Designing a minibinder against a filamentous hemagglutinin family protein

The binder covers a long surface on its target, a filamentous hemagglutinin family outer membrane protein from Pseudomonadota. A target helix presents acidic and polar side chains among nonpolar ones, neighbouring strands offer valines, threonines and accessible backbone, and a short helix adds a patch of methionine and alanine. The 67-residue minibinder lays two helices across this surface.

Target sequence: MLKRLGDGFYEQRLIREQVVALTGQRYLDGYSNDEEQFKALMDAGIAFGKQYNLTPGVALTAEQMALLTGDIVWLVNTTVTLPDGSTQTVQVPQVYARVKTR

Starting binder sequence: MSEDEEILERFLLRHAKLYVRRALRKAGLPVDEEVVDRLAREIAKVHMKKIKESFKILREKFRKKKS

A model of the two together, with the target as the first chain:
Amino acid sequence: MLKRLGDGFYEQRLIREQVVALTGQRYLDGYSNDEEQFKALMDAGIAFGKQYNLTPGVALTAEQMALLTGDIVWLVNTTVTLPDGSTQTVQVPQVYARVKTR
Amino acid sequence: MSEDEEILERFLLRHAKLYVRRALRKAGLPVDEEVVDRLAREIAKVHMKKIKESFKILREKFRKKKS
């Protein structure tokens, strides 16, 4: 549920900053703004997860990353323990770029 | 830690705080900003590590493909 923290504004910027940290550029090839990049990568991640029957919320392994034919965003879960001892799941969108062969 | 990674960590922290505030409200607990900050910092730290591990794997595979 990408819109659970508003209209995805924070997720879009979080993804952009991951792209910057990875590549030094704001956008991966083919994108010209935050919303376009985020939506396209999220859609690609959903398709990738369905294609390979990936476990939702689990970070990709090196073997799974090698299967990428395009860049994706994948939701990765982290748990937090609240003061009452209960646990909650925090979803963080994570960029996985394909390996470029040139 | 690079400047780009410092900026990324700040965005992770902001994202984590929003989640922690929401989680506290859902659980019927007080939204205490000291608690929010503490839990969000732990989440951001964990997730920053996961992101950096994936970047390391990508860079290793990129080098192999080039050679």
């Amino acid at each position: 549920m990408l819109k659970r923290l508003g209209d995805g504004f924070y997720e879009q910027r979080l993804i952009r900053e991951q792209v910057v940290a990875l590549t030094g550029q704001r956008y991966l090839d083919g994108y010209s703004n935050d919303e376009e990049q985020f939506k396209a990568l999220m859609d690609a991640g959903i398709a990738f997860g369905k294609q390979y029957n990936l476990t939702p919320g689990v970070a990709l392994t090196a073997e799974q990353m090698a299967l990428l034919t395009g860049d994706i965003v994948w939701l990765v879960n982290t748990t937090v323990t609240l003061p009452d001892g209960s646990t909650q799941t925090v979803q963080v969108p994570q960029v996985y770029a394909r390996v470029k062969t040139r | 830690m690079s400047e780009d990674e410092e900026i990324l960590e700040r965005f992770l922290l902001r994202h984590a705080k929003l989640y922690v505030r929401r989680a506290l409200r859902k659980a019927g607990l007080p939204v205490d900003e000291e608690v929010v900050d503490r839990l969000a910092r732990e989440i951001a730290k964990v997730h920053m590590k996961k992101i950096k591990e994936s970047f390391k794997i990508l860079r290793e595979k990129f080098r192999k493909k080039k050679s």

Every structure and change in binding described here is a computational prediction, with nothing observed experimentally. Each round mutates the parent sequence, meaning the best design so far, and is compared with it. Mutations carry forward only when the variant ranks higher. Target residues are labelled as such, and all others belong to the binder.

Round 1. Y19K with I51M comes out ahead in the prediction. On the first helix, Y19 lies against target L5, V90 and Q91, whereas lysine keeps target V90 and forms a salt bridge with target E11. On the second helix, M51 meets target Q18 and Q94 just as isoleucine does. The new charge pair is a plausible source of the gain, though the two mutations cannot be separated. Both enter the parent sequence.

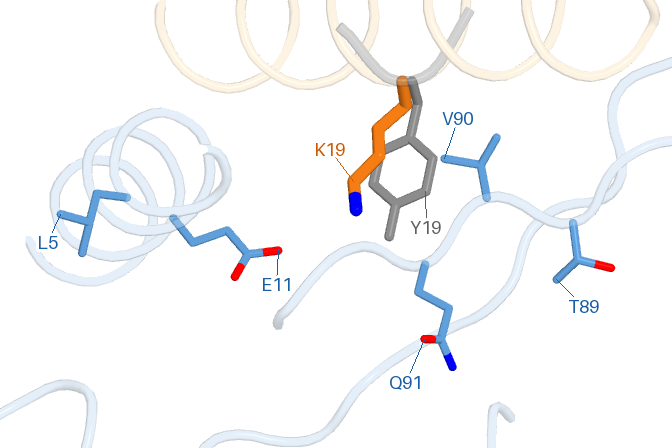
Y19K beside target L5, E11, V90 and Q91, with the old side chain in gray, the new one in orange and target residues in blue. Here and below, any dashes link polar atoms that lie close in one sampled model; a bond that most other predictions lack is treated as absent in the text.

Round 2. K50R with I57F ranks about level with the parent sequence. Arginine stays against target V76 and reaches target A59, but the backbone hydrogen bond from position 50 to target Q94 disappears. F57 covers the same target A62 and M65 as isoleucine, so the larger ring finds no new partner.

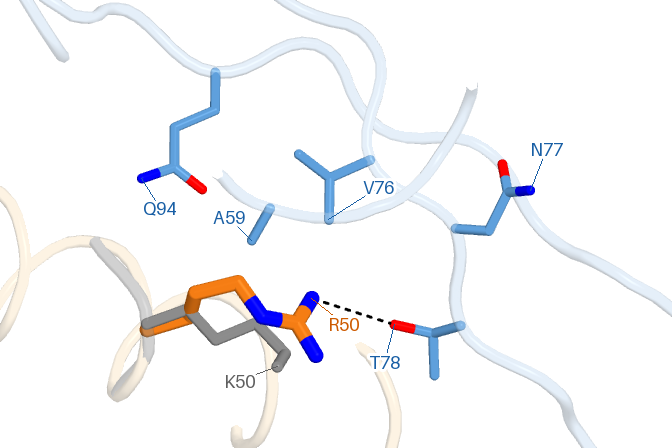
K50R with target A59, V76 and Q94.

Round 3. L39S and K65T leave predicted affinity essentially unchanged. The small, polar serine gives up most of leucine's contact with target V80, suggesting that this contact contributes little. Position 65, in the binder's tail, has no lasting contact with the target as either residue.

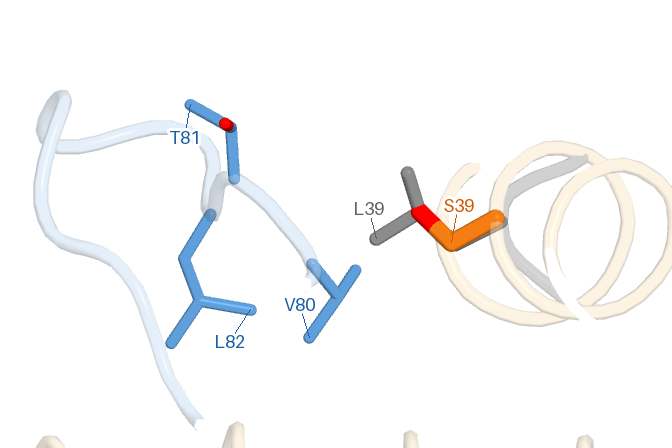
L39S near target V80, T81 and L82.

Round 4. With H15F and L18H, predicted affinity rises. H15 touches target L14 and V92; phenylalanine keeps both and adds target Y10, E11 and P93, spanning the target's helix and strand. Position 18 stays against target Y10, while nearby F11 shifts from target E17 toward target Y10 and L14. A nonpolar ring probably fills this junction better than histidine, although L18H may share the credit. Both mutations join the parent sequence.

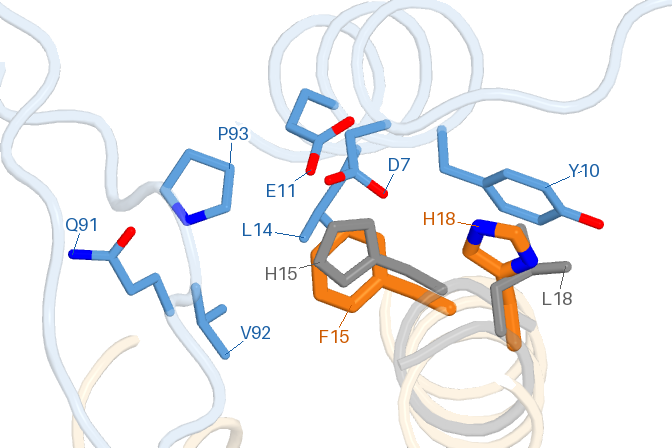
H15F and L18H among target Y10, E11, L14, V92 and P93.

Round 5. H47F with L58K ranks far lower. H47 sits against target V76, T78 and V92 and hydrogen-bonds to the threonine. Phenylalanine cannot make that bond and retains only target V92. L58 occupies a hydrophobic patch of target L22, M65 and Y96, which the charged lysine leaves, merely grazing target A97 and R98. Either loss could account for the drop.

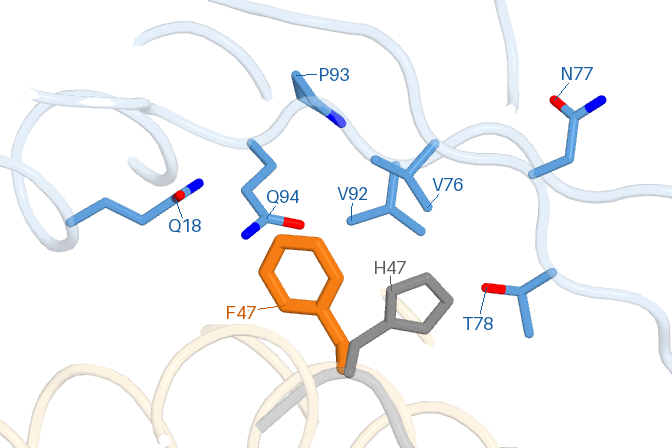
H47F with target V76, T78 and V92.

Round 6. K19M with M51Y is predicted to bind about as well as the parent sequence. Methionine keeps target V90 but cannot pair with target E11. Y51 remains against target Q18 and Q94, adding hydrogen bonds to target Q18 and the backbone of target P93. These bonds may offset the lost salt bridge, or neither change may matter much.

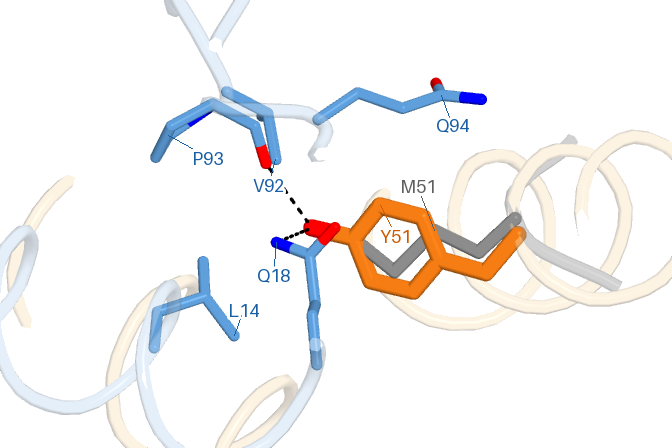
M51Y beside target Q18, P93 and Q94.

Round 7. E5A and S54L come out behind in the prediction. Position 5 only skims target A21 before and after. L54 preserves serine's contacts with target M65 and Y96 but has no hydroxyl to bond with target Q94, and the backbone bond from K50 to that glutamine also goes. This suggests that a small polar residue suits position 54 despite its hydrophobic neighbours.

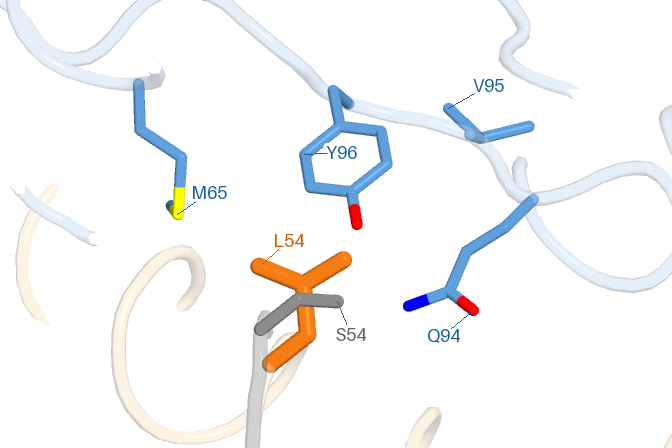
S54L with target M65, Q94 and Y96.

Round 8. Predicted affinity falls with H18I and F55W. Isoleucine still meets target Y10. Tryptophan keeps phenylalanine's contacts with target Q18 and L22, adds target A21 and bonds to the backbone of target V95. However, L58 loses target L22, and R59 loses its hydrogen bond to the backbone of target A21. The larger ring may gain its contacts at its neighbours' expense.

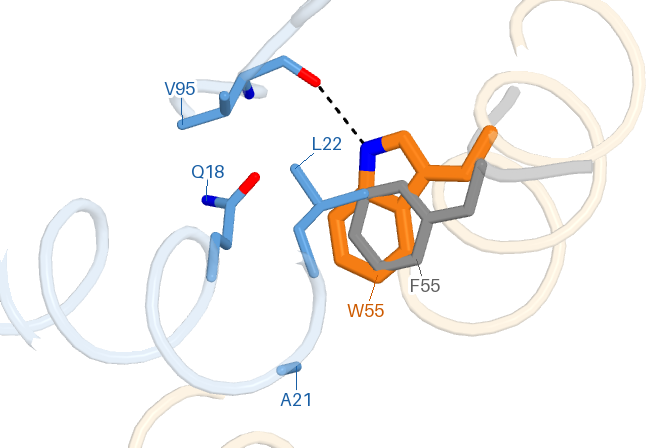
F55W among target Q18, A21, L22 and V95.

Round 9. L8I with R63I is predicted to bind worse. L8 rests along target E17, Q18 and A21, and isoleucine no longer reaches the alanine. In the tail, I63 trades a glancing approach to target T101 for contact with target V99. Branching close to the backbone may fit position 8 less well, though the tail mutation could also contribute.

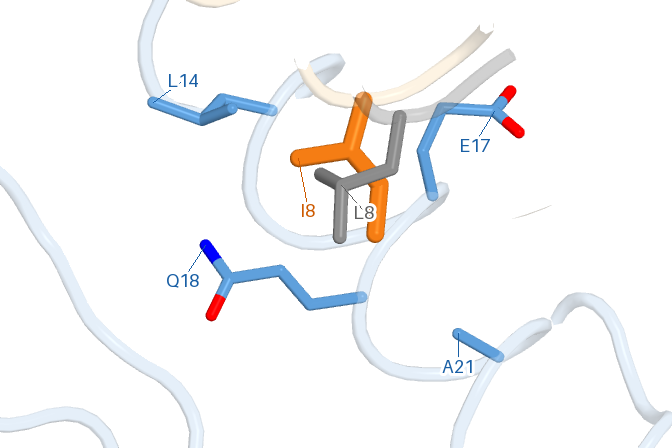
L8I alongside target E17, Q18 and A21.

Round 10. K19P and M51F come out far behind in the prediction. F51 keeps methionine's partners, target Q18 and Q94. Proline still touches target V90 but loses the salt bridge to target E11. Because round 6 loses that bridge without a net penalty, the likelier problem is proline itself, which lacks the backbone NH needed within a helix.

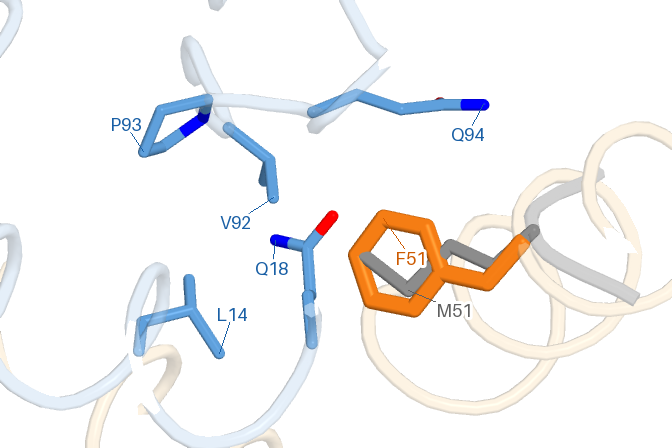
M51F with target Q18, V92 and Q94.

Round 11. With L12D and H18Y, predicted affinity falls sharply. Aspartate nearly abandons leucine's contact with target L14 and puts a negative charge by a nonpolar side chain. Y18 keeps target Y10 and adds a hydrogen bond to target D7, while on the other helix H47 loses its hold on target V76 and T78. The lost hydrophobic contact at position 12 is a likely cause, perhaps altering how the whole binder sits.

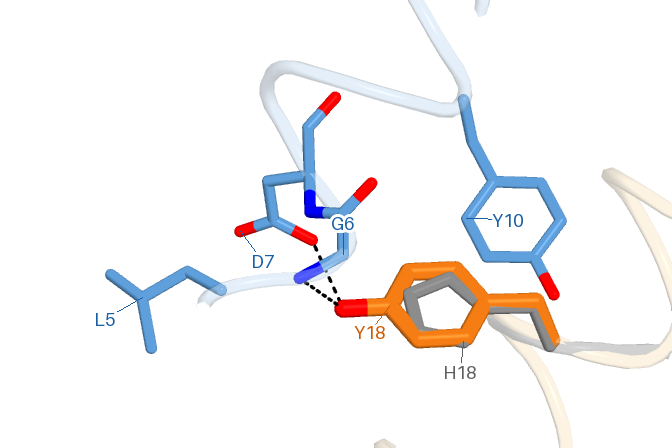
H18Y near target D7 and Y10.

Round 12. L39S with K61L makes no clear difference to the ranking. Serine again all but releases target V80. L61 keeps lysine's contact with target A66 and adds target M65, while target L22 exchanges L58 for R59 as a neighbour. The extra nonpolar contact near the end of the helix brings no evident net benefit.

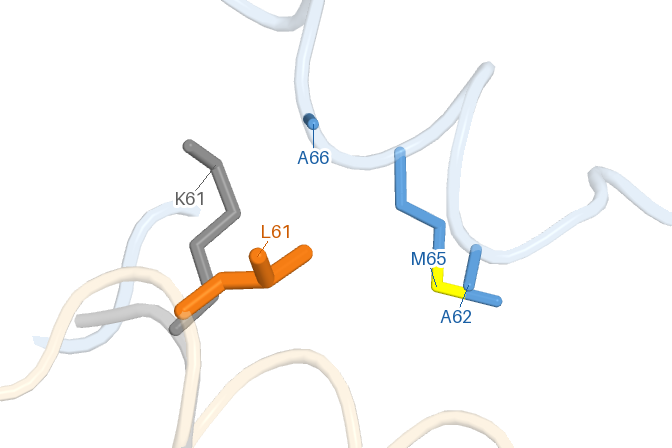
K61L beside target A62, M65 and A66.

Round 13. I43V and M51F rank about the same as the parent sequence. Valine, shorter than isoleucine, draws back from target V80, while F51 meets target V92 as well as target Q18 and Q94. Phenylalanine thus appears acceptable at position 51, which strengthens the case against proline in round 10.

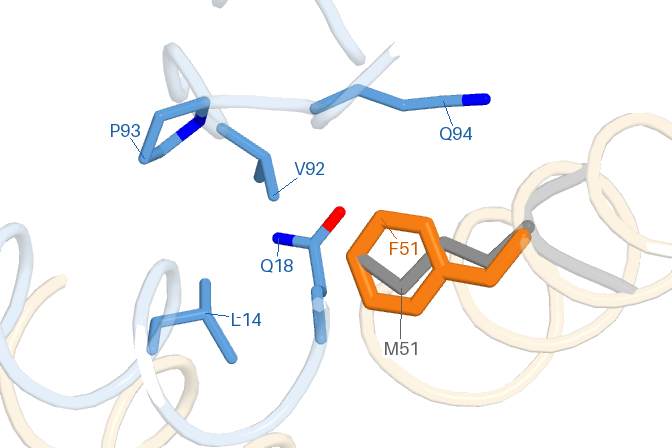
M51F among target L14, Q18, V92 and Q94.

Round 14. H18I with F55I ranks lower. I18 stays on target Y10, though F11 loses target Y10 and L14. I55 holds target L22 but lacks phenylalanine's contact with target Q18. Alongside round 8, this might mean that phenylalanine is the best-fitting size at position 55. Both rounds include H18I, however, which could equally explain the declines.

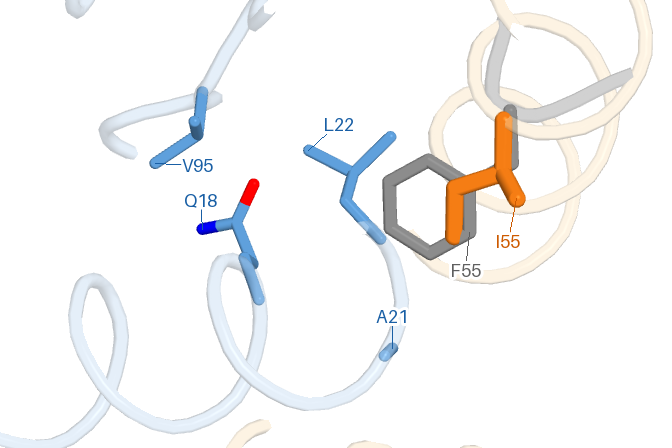
F55I with target Q18, A21 and L22.

Round 15. Predicted affinity holds roughly steady with K26R and V35D. Arginine keeps the positive charge but loosens lysine's contact with target Q88. Aspartate lies against target P83 just as valine does. This edge of the interface may be exposed enough for a charge to remain solvated.

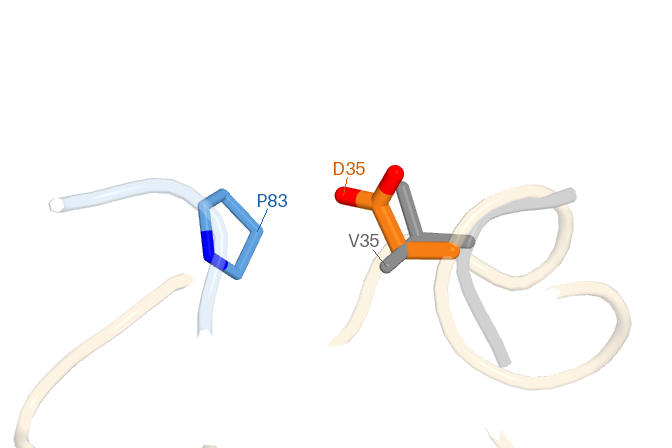
V35D next to target P83.

Round 16. L8F with A23V is predicted to bind far worse. F8 keeps target E17 and Q18 but exchanges target A21 for target L14. V23 gains target L82 and stays beside target Q88, though without alanine's backbone hydrogen bond to it. The K19 salt bridge to target E11 and the H47 bond to target T78 both break, so added bulk at either site may shift the helices on the target.

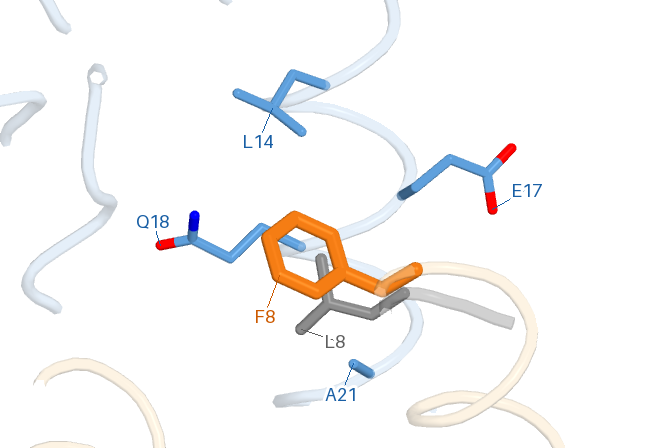
L8F alongside target L14, E17, Q18 and A21.

Round 17. E5M and H47N come out about even in the prediction. Position 5 remains at the fringe of target A21. Asparagine makes less extensive contact than histidine, but keeps target V92 and the hydrogen bond to target T78. Set against phenylalanine in round 5, this suggests that the bond matters more than the ring.

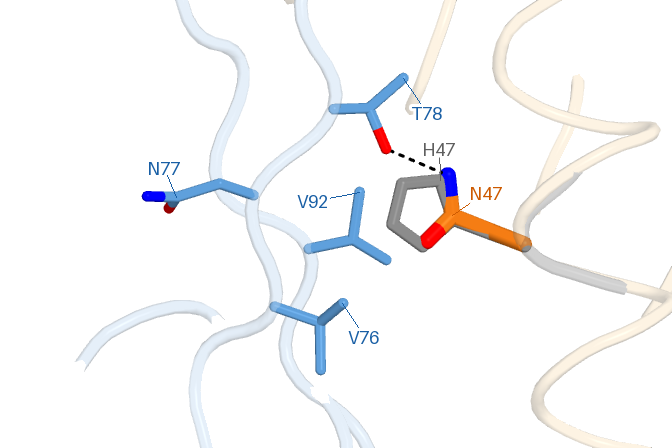
H47N with target V76, T78 and V92.

Round 18. L12K with R59Q ranks much lower. Lysine still reaches target L14, but brings a charge where leucine is nonpolar. Q59 loses arginine's hydrogen bond to the backbone of target A21 and finds no stable replacement, and K50 comes away from target V76 and Q94. Either mutation may be responsible, although charges of both signs at position 12 now accompany large declines.

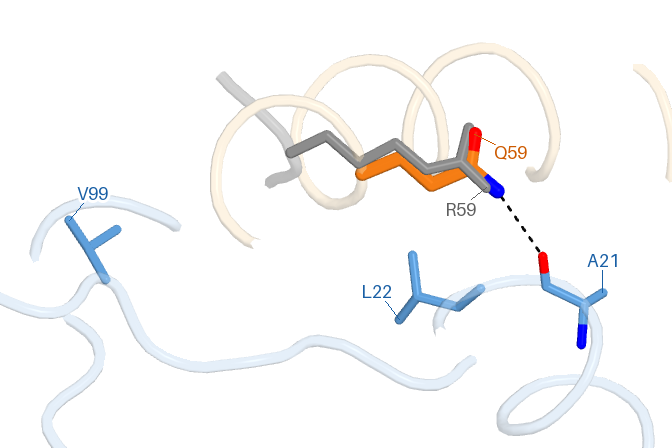
R59Q near target A21, L22 and V99.

Round 19. With S54Q and R59I, predicted affinity falls steeply. The longer glutamine stays against target M65 and Y96 but bonds to the backbone of target V95 in place of target Q94. Isoleucine cannot reproduce arginine's bond to target A21 and disengages. The same bonds are lost in rounds 7 and 18 respectively, so both may matter, though neither is tested alone.

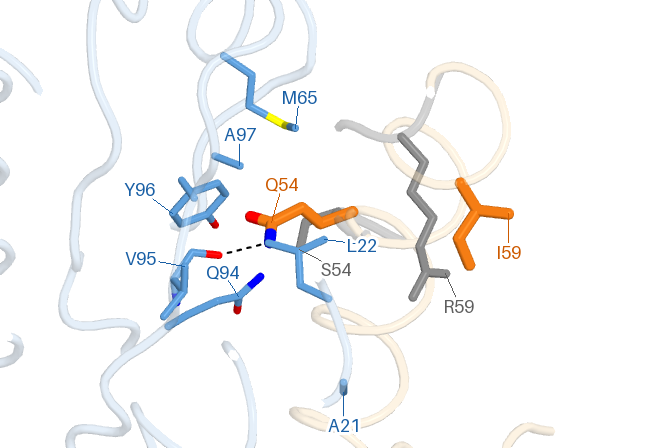
S54Q and R59I with target A21, M65, Q94, V95 and Y96.

The best design is the parent sequence established in round 4, carrying H15F, L18H, Y19K and I51M. It is predicted to bind far better than the starting design, and its interface is modelled with confidence.

Final binder sequence: MSEDEEILERFLLRFAKHKVRRALRKAGLPVDEEVVDRLAREIAKVHMKKMKESFKILREKFRKKKS

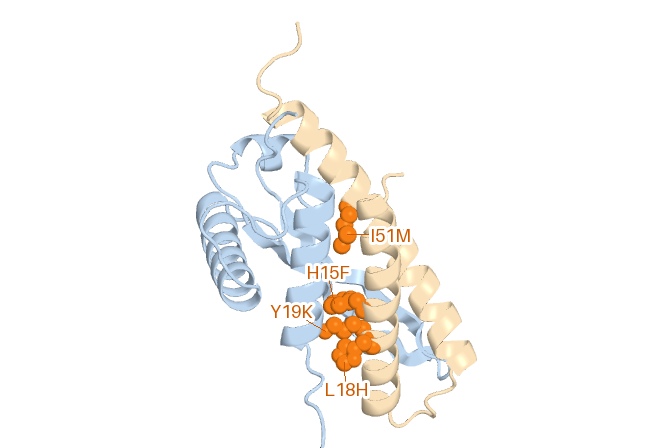
The whole final complex, with the target in pale blue, the binder in pale orange and the side chains changed by H15F, L18H, Y19K and I51M as orange spheres.

What this target wants has to be inferred from paired mutations. On the binder's first helix, the predictions favor leucines at 8 and 12 against the target helix, phenylalanine at 15 between target L14 and V92, histidine at 18 beside target Y10, and lysine at 19 near target E11. On the second, they favor histidine or asparagine at 47 to bond with target T78, serine at 54 for target Q94, and arginine at 59 for the backbone of target A21, with nonpolar F55 and L58 around target L22. Position 51 accepts methionine or an aromatic ring, and positions 26, 35, 39, 43, 50, 57 and 61 appear tolerant of the substitutions tried.

The predictions argue against charge at 12 or 58, proline at 19, and extra bulk or altered branching at 8 or 23. They also disfavor replacing the hydrogen-bonding side chains at 47, 54 and 59 with ones that cannot reach the same target partners.